The target was the DUF1905 domain-containing protein from Hymenobacter.

Target sequence: MESFQAEQKFEAVIEADSADGGLFVAVPFSVQEMYGTKGKLPVQTTLDGFPYRTTLAPLGDGHHGLPVPREVRRALGKTVGDTLRVALRHAPEVHVVTLPPDLAGALDAAPAARTFFETLPRPDQRDYVRWLDGAKTTEGRTQRLATTIQRLRNGQKRA

Starting minibinder sequence: GYSLRFAVKDGRLIGYVLRDGEVVEVIEQPKAKTLREYRLAMFAILDEVKKKYPLSQEAFEKAVASYVRVVKAALQ

A model of the two together, with the target as the first chain:
């Protein structure tokens, strides 16, 4: 197993975001250097042993914060200025693809297209769904649906 | 091996780099008044130290723990 599952441990002091008063702890290492992203990073954590799944968010200064929402603060009995013992690891997103009813019906009517669609990795399935949902008109959506079925019959992913 | 310890003196976060118990570098930051200012100072020291010295994960964790203790005492 590669280092992306490596657990990081640190202590931190709970801070308040001056803009909205939300509580967070700052991650003391570079998420970009360690995980390759400047943006959000899904993580599985424990906070003083309390399990908590969340997303690290950029703080605007090149570092990331771990949100500590009200429900977690109540469970821990902690607030701004208090110390947390954090353990965290990267938790890759589980991609659940929910099919719109019209796509599901069209796939039911086109078994070869459905078979190919089901072989696609979930991100590629999601690309078709997002493209379909991005149509601005009913006519545009109908056109995209027809195109989707035709591409799937030809063994083609969206992009 | 190398280790890093923090202290606060006159509102300044100071990092002490040690090799085998001996101080080999002292890194001082400007005066700070808030948790945010202290955190940015800590980040600046950590960034500099990681570029110059091979800190183990254990030494890094102990350094961050030392920061937490001294900053809480300073803001009390």

All structures and binding effects described here came from computational prediction, and none from measurement.

## Candidate 1: K72N

For the K72N variant, predicted binding to the target deteriorated sharply. K72, in the binder's second helix, had formed a hydrogen bond with target T83; with asparagine there, the binder could not be placed reliably. Asparagine can also donate hydrogen bonds, but it may have been too short to reach. The starting design remained the current lead.

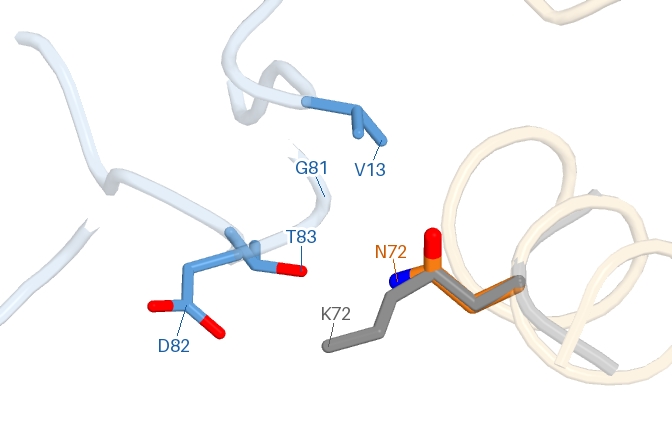
K72N overlaid on the earlier pose, with the old side chain in gray, the new one in orange and target V13, G81, D82 and T83 in blue. The close-ups each come from a single predicted structure, whose polar contacts are dashed; a bond that most other predictions lack is treated as absent in the text.

## Candidate 2: K50S+A59N

In the K50S+A59N variant, the modelled bond with the target was far weaker than in the current lead. Neither K50, in the binder's first helix, nor A59, in its second, had touched the target consistently, yet no dependable binding arrangement emerged. The contacts did not explain the loss.

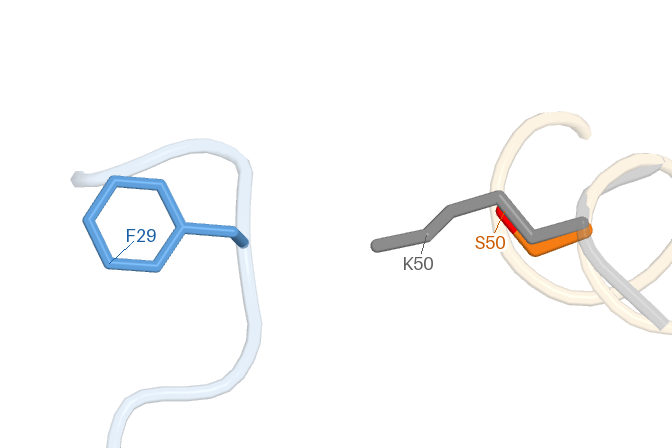
K50S overlaid on the earlier pose, with target F29.

## Candidate 3: K72E

K72E on the target: a large predicted impairment. The side chain that had hydrogen-bonded to target T83 became shorter and opposite in charge, and the binder's placement became uncertain. Since neutral asparagine had also fared badly, the loss of lysine's reach or positive charge was a likelier common cause than the new acid.

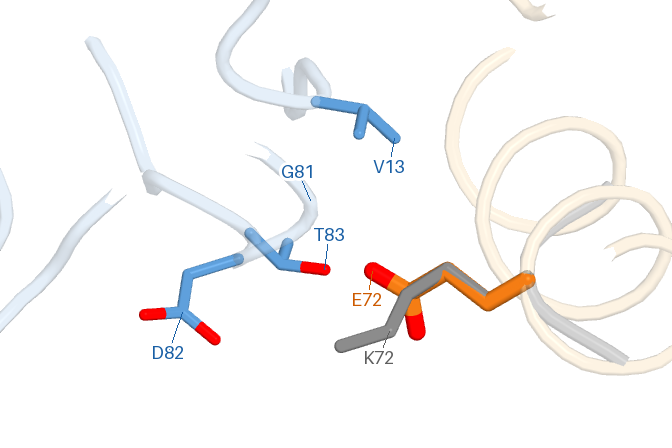
K72E overlaid on the earlier pose, with target V13, G81, D82 and T83.

## Candidate 4: E61Y

For the E61Y variant, computed binding improved. Glutamate at this site in the second helix had rested against target K9. Tyrosine instead hydrogen-bonded to target Q8 and lay against Q8, F10 and F29, while binder Q57 also gained a hydrogen bond to Q8. An aromatic ring with a polar tip plausibly suited this patch, where phenylalanines adjoined an amide. Although binder F43 lost contact with target V27, the candidate became the current lead.

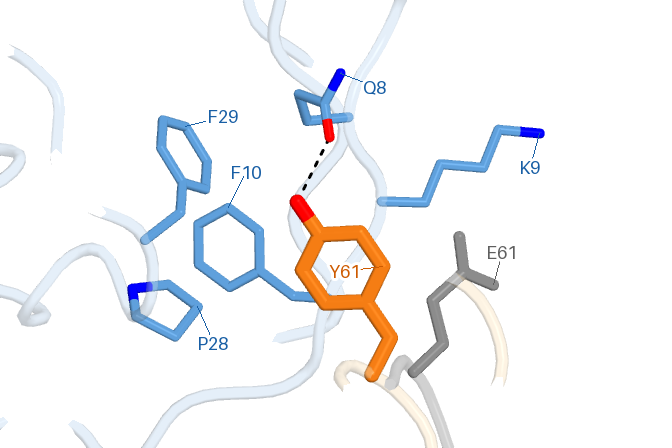
E61Y with target Q8, K9, F10, P28 and F29.

## Candidate 5: K50R+Y61E

In the K50R+Y61E variant, the association was predicted to be much weaker than in the current lead. There, binder K50 had formed a salt bridge with target E33, and binder Y61 had engaged target Q8, F10 and F29. The variant had no clear docking position. Undoing the tyrosine probably contributed, but the starting design had docked with E61, so the bulkier charged group of arginine may also have mattered.

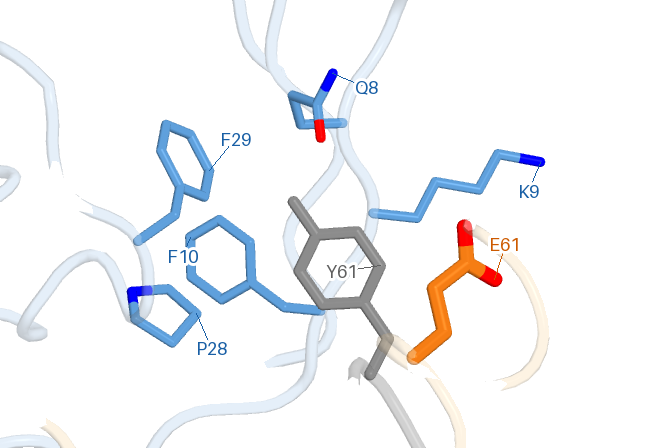
Y61E with target Q8, K9, F10, P28 and F29.

## Candidate 6: R39M+A65G

R39M+A65G on the target: a severe computed impairment. R39, in the first helix, had lain against target E15 and A26 and formed salt bridges with target E15 and D61. Binder A65 had only grazed target E11. No trustworthy complex emerged after the swaps. Methionine removed a charge facing acidic residues, and glycine may have loosened the second helix, but these effects could not be separated.

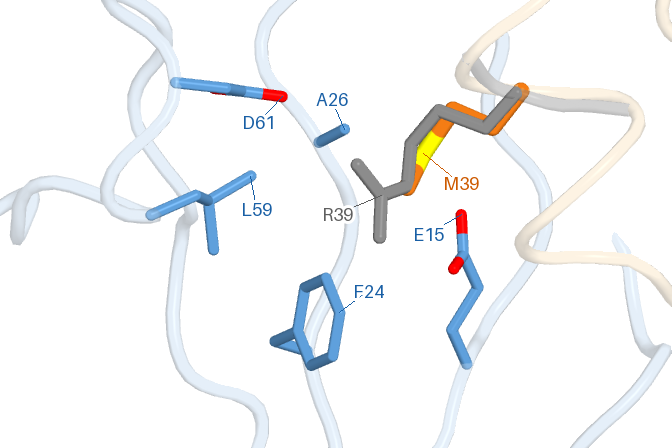
R39M overlaid on the earlier pose, with target E15, F24, A26, L59 and D61.

## Candidate 7: L46N

For the L46N variant, binding was predicted to improve. Leucine, in the first helix, had scarcely reached target P28, whereas asparagine hydrogen-bonded to that residue's backbone. Proline's backbone offers a carbonyl acceptor, so an amide donor probably served better than a marginal hydrophobic contact.

Binder D47 also gained a hydrogen bond to target H63, and binder K72 met target V13. Binder F43 traded target P28 for L59, and binder R39 lost its salt bridge to target D61. L46N joined E61Y in the current lead.

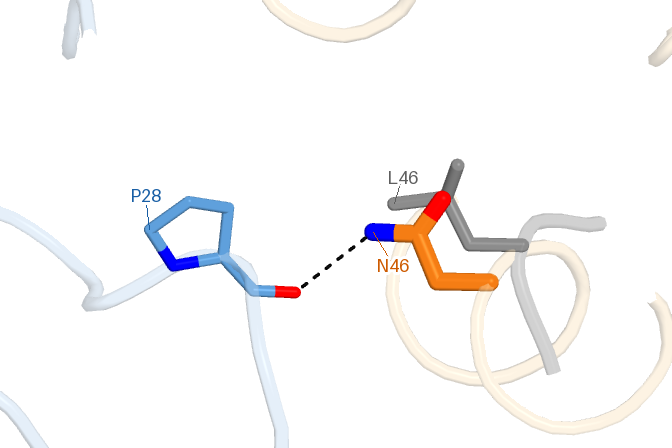
L46N with target P28.

## Candidate 8: Y67Q+Q76R

In the Y67Q+Q76R variant, expected binding was far weaker than in the current lead. Neither binder position, 67 in the second helix or 76 at the chain's end, made lasting target contact before or after. Contacts elsewhere were rearranged: among other changes, binder Q57 lost its hydrogen bond to target Q8, while binder R39 left target F24 and regained target D61. Y67 may have supported the binder's own fold, but the contacts gave no clear explanation.

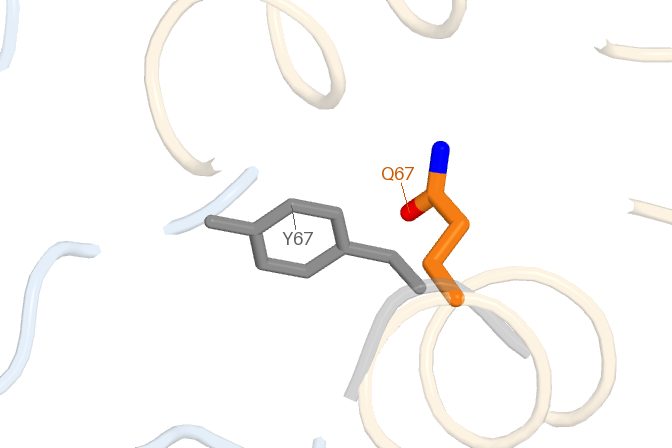
Y67Q, with no target residue near enough to be drawn.

## Candidate 9: Y61F

Y61F on the target: a predicted impairment. Phenylalanine kept the ring against target F10 and F29 but could not hydrogen-bond to target Q8. Binder R39 also lost contact with target F24, and binder F43 with target A26 and L59. Because the swap removed only a hydroxyl, it suggested that tyrosine's polar tip contributed something beyond the packing of its ring.

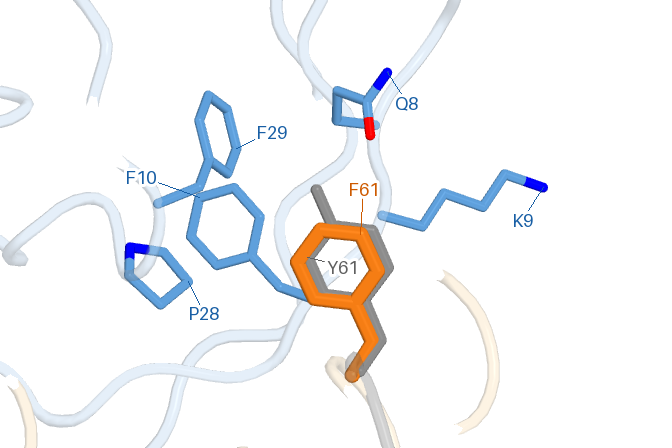
Y61F with target Q8, K9, F10, P28 and F29.

## Candidate 10: N46V+A65K

For the N46V+A65K variant, modelled binding deteriorated greatly. Valine gave up the hydrogen bond to the backbone of target P28 and found no persistent contact in its place. Lysine settled against target E11, which alanine had merely brushed, but formed no salt bridge. The earlier gain from N46 made its removal the likelier cause, although neither swap was tested alone.

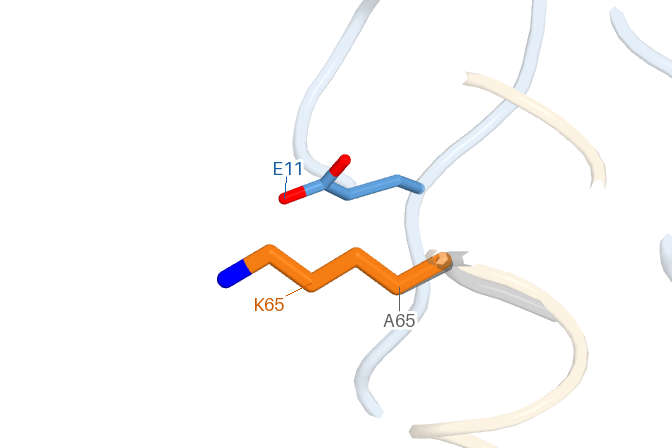
A65K with target E11.

## Candidate 11: R36K+V68W

In the R36K+V68W variant, the predicted bond with the target was stronger than in the current lead. R36, in the first helix, had just skimmed target E15, and lysine there made no regular contact. V68, in the second helix, had sat against target E11, A12, V13 and T83. Tryptophan kept the packing with A12 and V13 and hydrogen-bonded to the backbone of E11. Its indole, a broad surface carrying an NH donor, plausibly suited this strand, though R36K may have shared the credit.

Elsewhere, binder F43 returned to target P28, binder K50 met target F29, and binder Q57 hydrogen-bonded to the backbone of target E7. Binder L35 and F43 lost target V13 and L59, respectively, and binder Y61 exchanged its hydrogen-bond partner from target Q8 to E11. Both swaps were carried into the current lead.

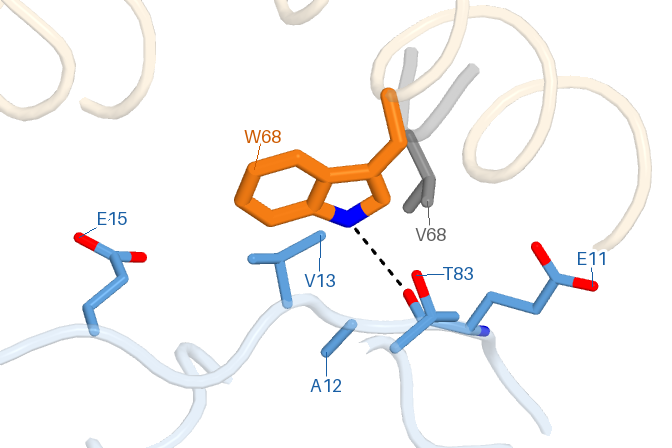
V68W with target E11, A12, V13, E15 and T83.

## Candidate 12: K33R+W68A

K33R+W68A on the target: a large modelled impairment. Binder position 33, in a loop, had no stable target contact with either side chain. Alanine at 68 lost the hydrogen bond to the backbone of target E11 and only grazed target V13 and T83. The binder shifted, recovering some earlier contacts, but its M42 and N46 parted from target P28 and its D47 from target H63. Removing the large ring probably unseated the first helix as well.

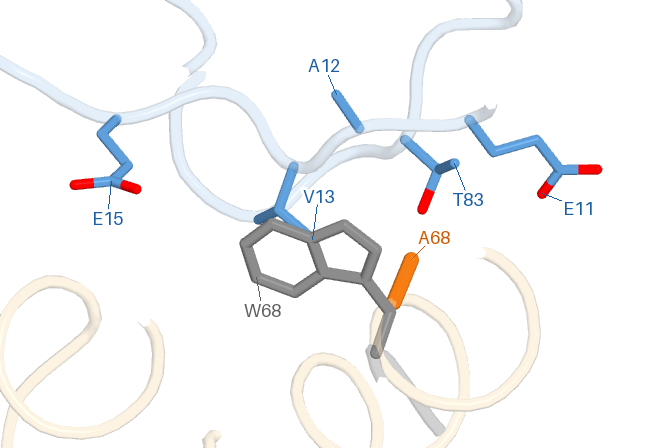
W68A with target E11, A12, V13, E15 and T83.

## Candidate 13: F60D

For the F60D variant, computed binding deteriorated steeply. F60, in the second helix, had nestled against target P28 and F29. Aspartate held neither, and binder K50 also lost contact with F29. A short, charged side chain was presumably a poor match for the nonpolar rings of proline and phenylalanine.

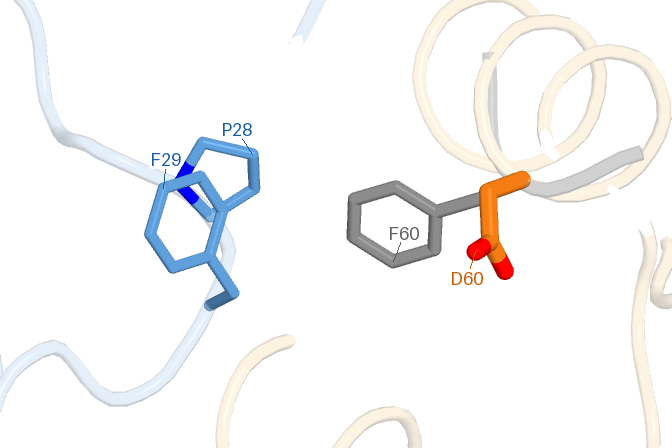
F60D with target P28 and F29.

## Candidate 14: R39L

In the R39L variant, binding was expected to be much weaker than in the current lead. Arginine had stretched across target E15, F24 and A26 and formed a salt bridge with E15; leucine left the binder without a well-defined placement. The result echoed the candidate containing R39M, now without a second swap, and suggested that hydrophobic bulk could not replace arginine's length and charge.

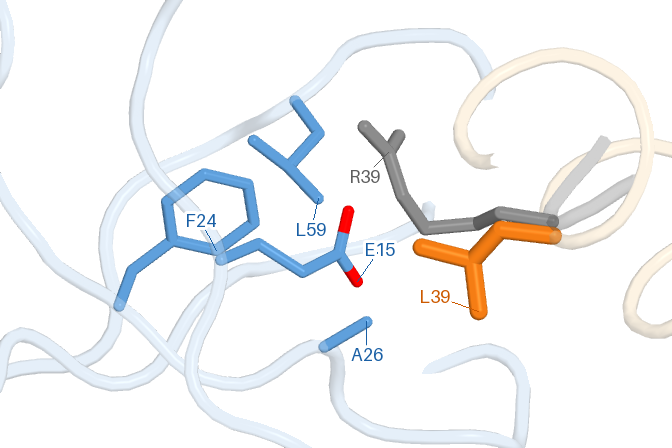
R39L overlaid on the earlier pose, with target E15, F24, A26 and L59.

## Candidate 15: Y61Q+K72E

Y61Q+K72E on the target: a severe predicted impairment. Binder Y61 had lain along target K9, F10 and E11, hydrogen-bonding to E11, while binder K72 by then made only glancing contact with target V13, G81 and T83. The variant yielded no reliable complex. Either swap could have been responsible, since glutamine lacked the aromatic surface and K72E alone had harmed the starting design.

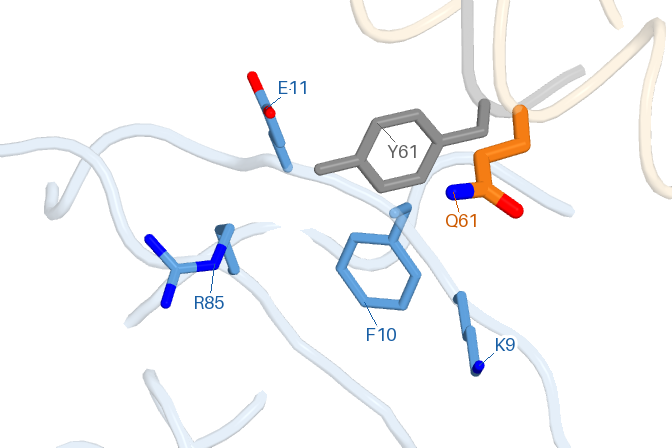
Y61Q with target K9, F10, E11 and R85.

## Candidate 16: L35H

For the L35H variant, predicted binding fell far below that of the current lead. Leucine, in the first helix, had pressed against target E15, which histidine hardly reached. Binder K50 lost target F29, and binder Y61 left target E11 to hydrogen-bond with Q8 again. Leucine may have fitted the hydrocarbon stem of the glutamate better than a flat, polar ring could.

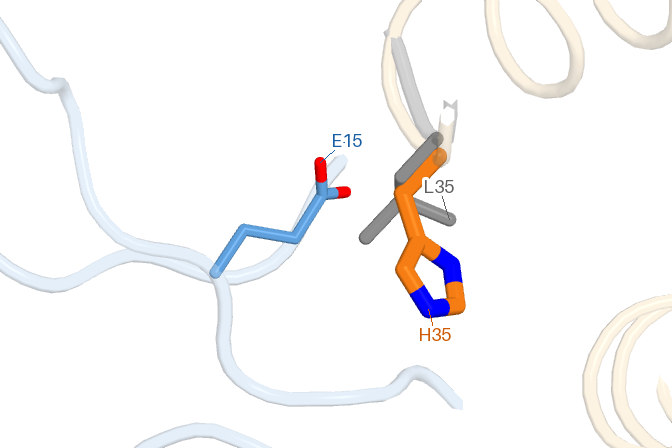
L35H with target E15.

## Candidate 17: F43Q

In the F43Q variant, the computed bond with the target was far weaker than in the current lead. F43, in the first helix, had covered target A26, P28 and H63. Glutamine lost A26 but kept the others, and added hydrogen bonds to target H63 and the backbone of target V27. Those bonds apparently could not repay the loss of aromatic packing and the cost of drawing an amide out of water.

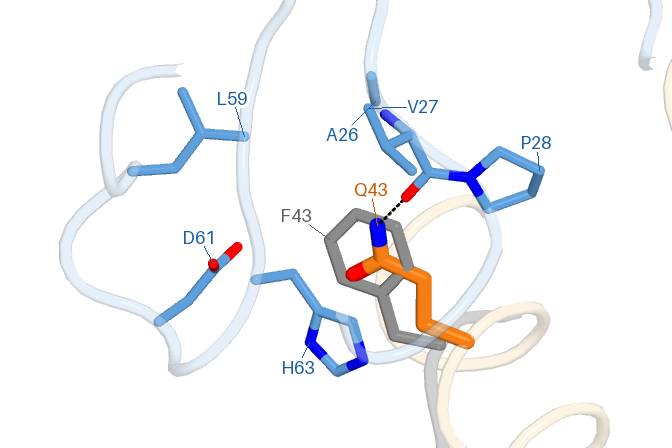
F43Q with target A26, V27, P28, L59, D61 and H63.

## The resulting design

Candidate 11 was the best overall. It carried R36K+L46N+E61Y+V68W and was predicted to bind far better than the starting design, with a confidently modelled interface.

Final sequence: GYSLRFAVKDGRLIGYVLRDGEVVEVIEQPKAKTLKEYRLAMFAINDEVKKKYPLSQEAFYKAVASYWRVVKAALQ

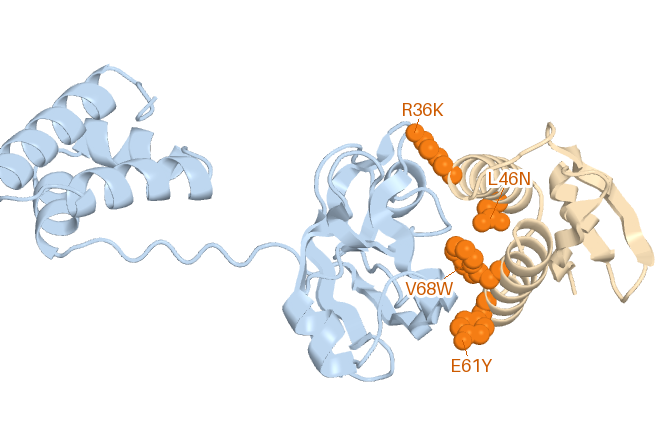
The whole final complex, with the target in pale blue, the binder in pale orange and the side chains that differ from the start as orange spheres.

## What the target favored

The predictions favored a nonpolar centre, with binder F43 and F60 over the target's A26, P28 and F29, joined at P28 by binder M42 and V64, which were never varied. Around it they favored side chains that combined packing with a polar interaction: arginine at binder position 39 against target E15, tyrosine at 61 beside target F10, and probably tryptophan at 68 along target E11 to V13. They also preferred asparagine at binder position 46 for the backbone of target P28, leucine at 35 against target E15, and lysine at 72 near target T83.

The swaps to avoid, by the same predictions, were polar replacements for binder L35, F43 or F60, even where new hydrogen bonds formed, along with removal of the charge of R39 or the hydroxyl of Y61, and shorter neutral or acidic residues at 72. Paired swaps also counselled caution about shrinking binder W68 or replacing N46 or K50, and showed that positions with no lasting target contact were not necessarily free to change.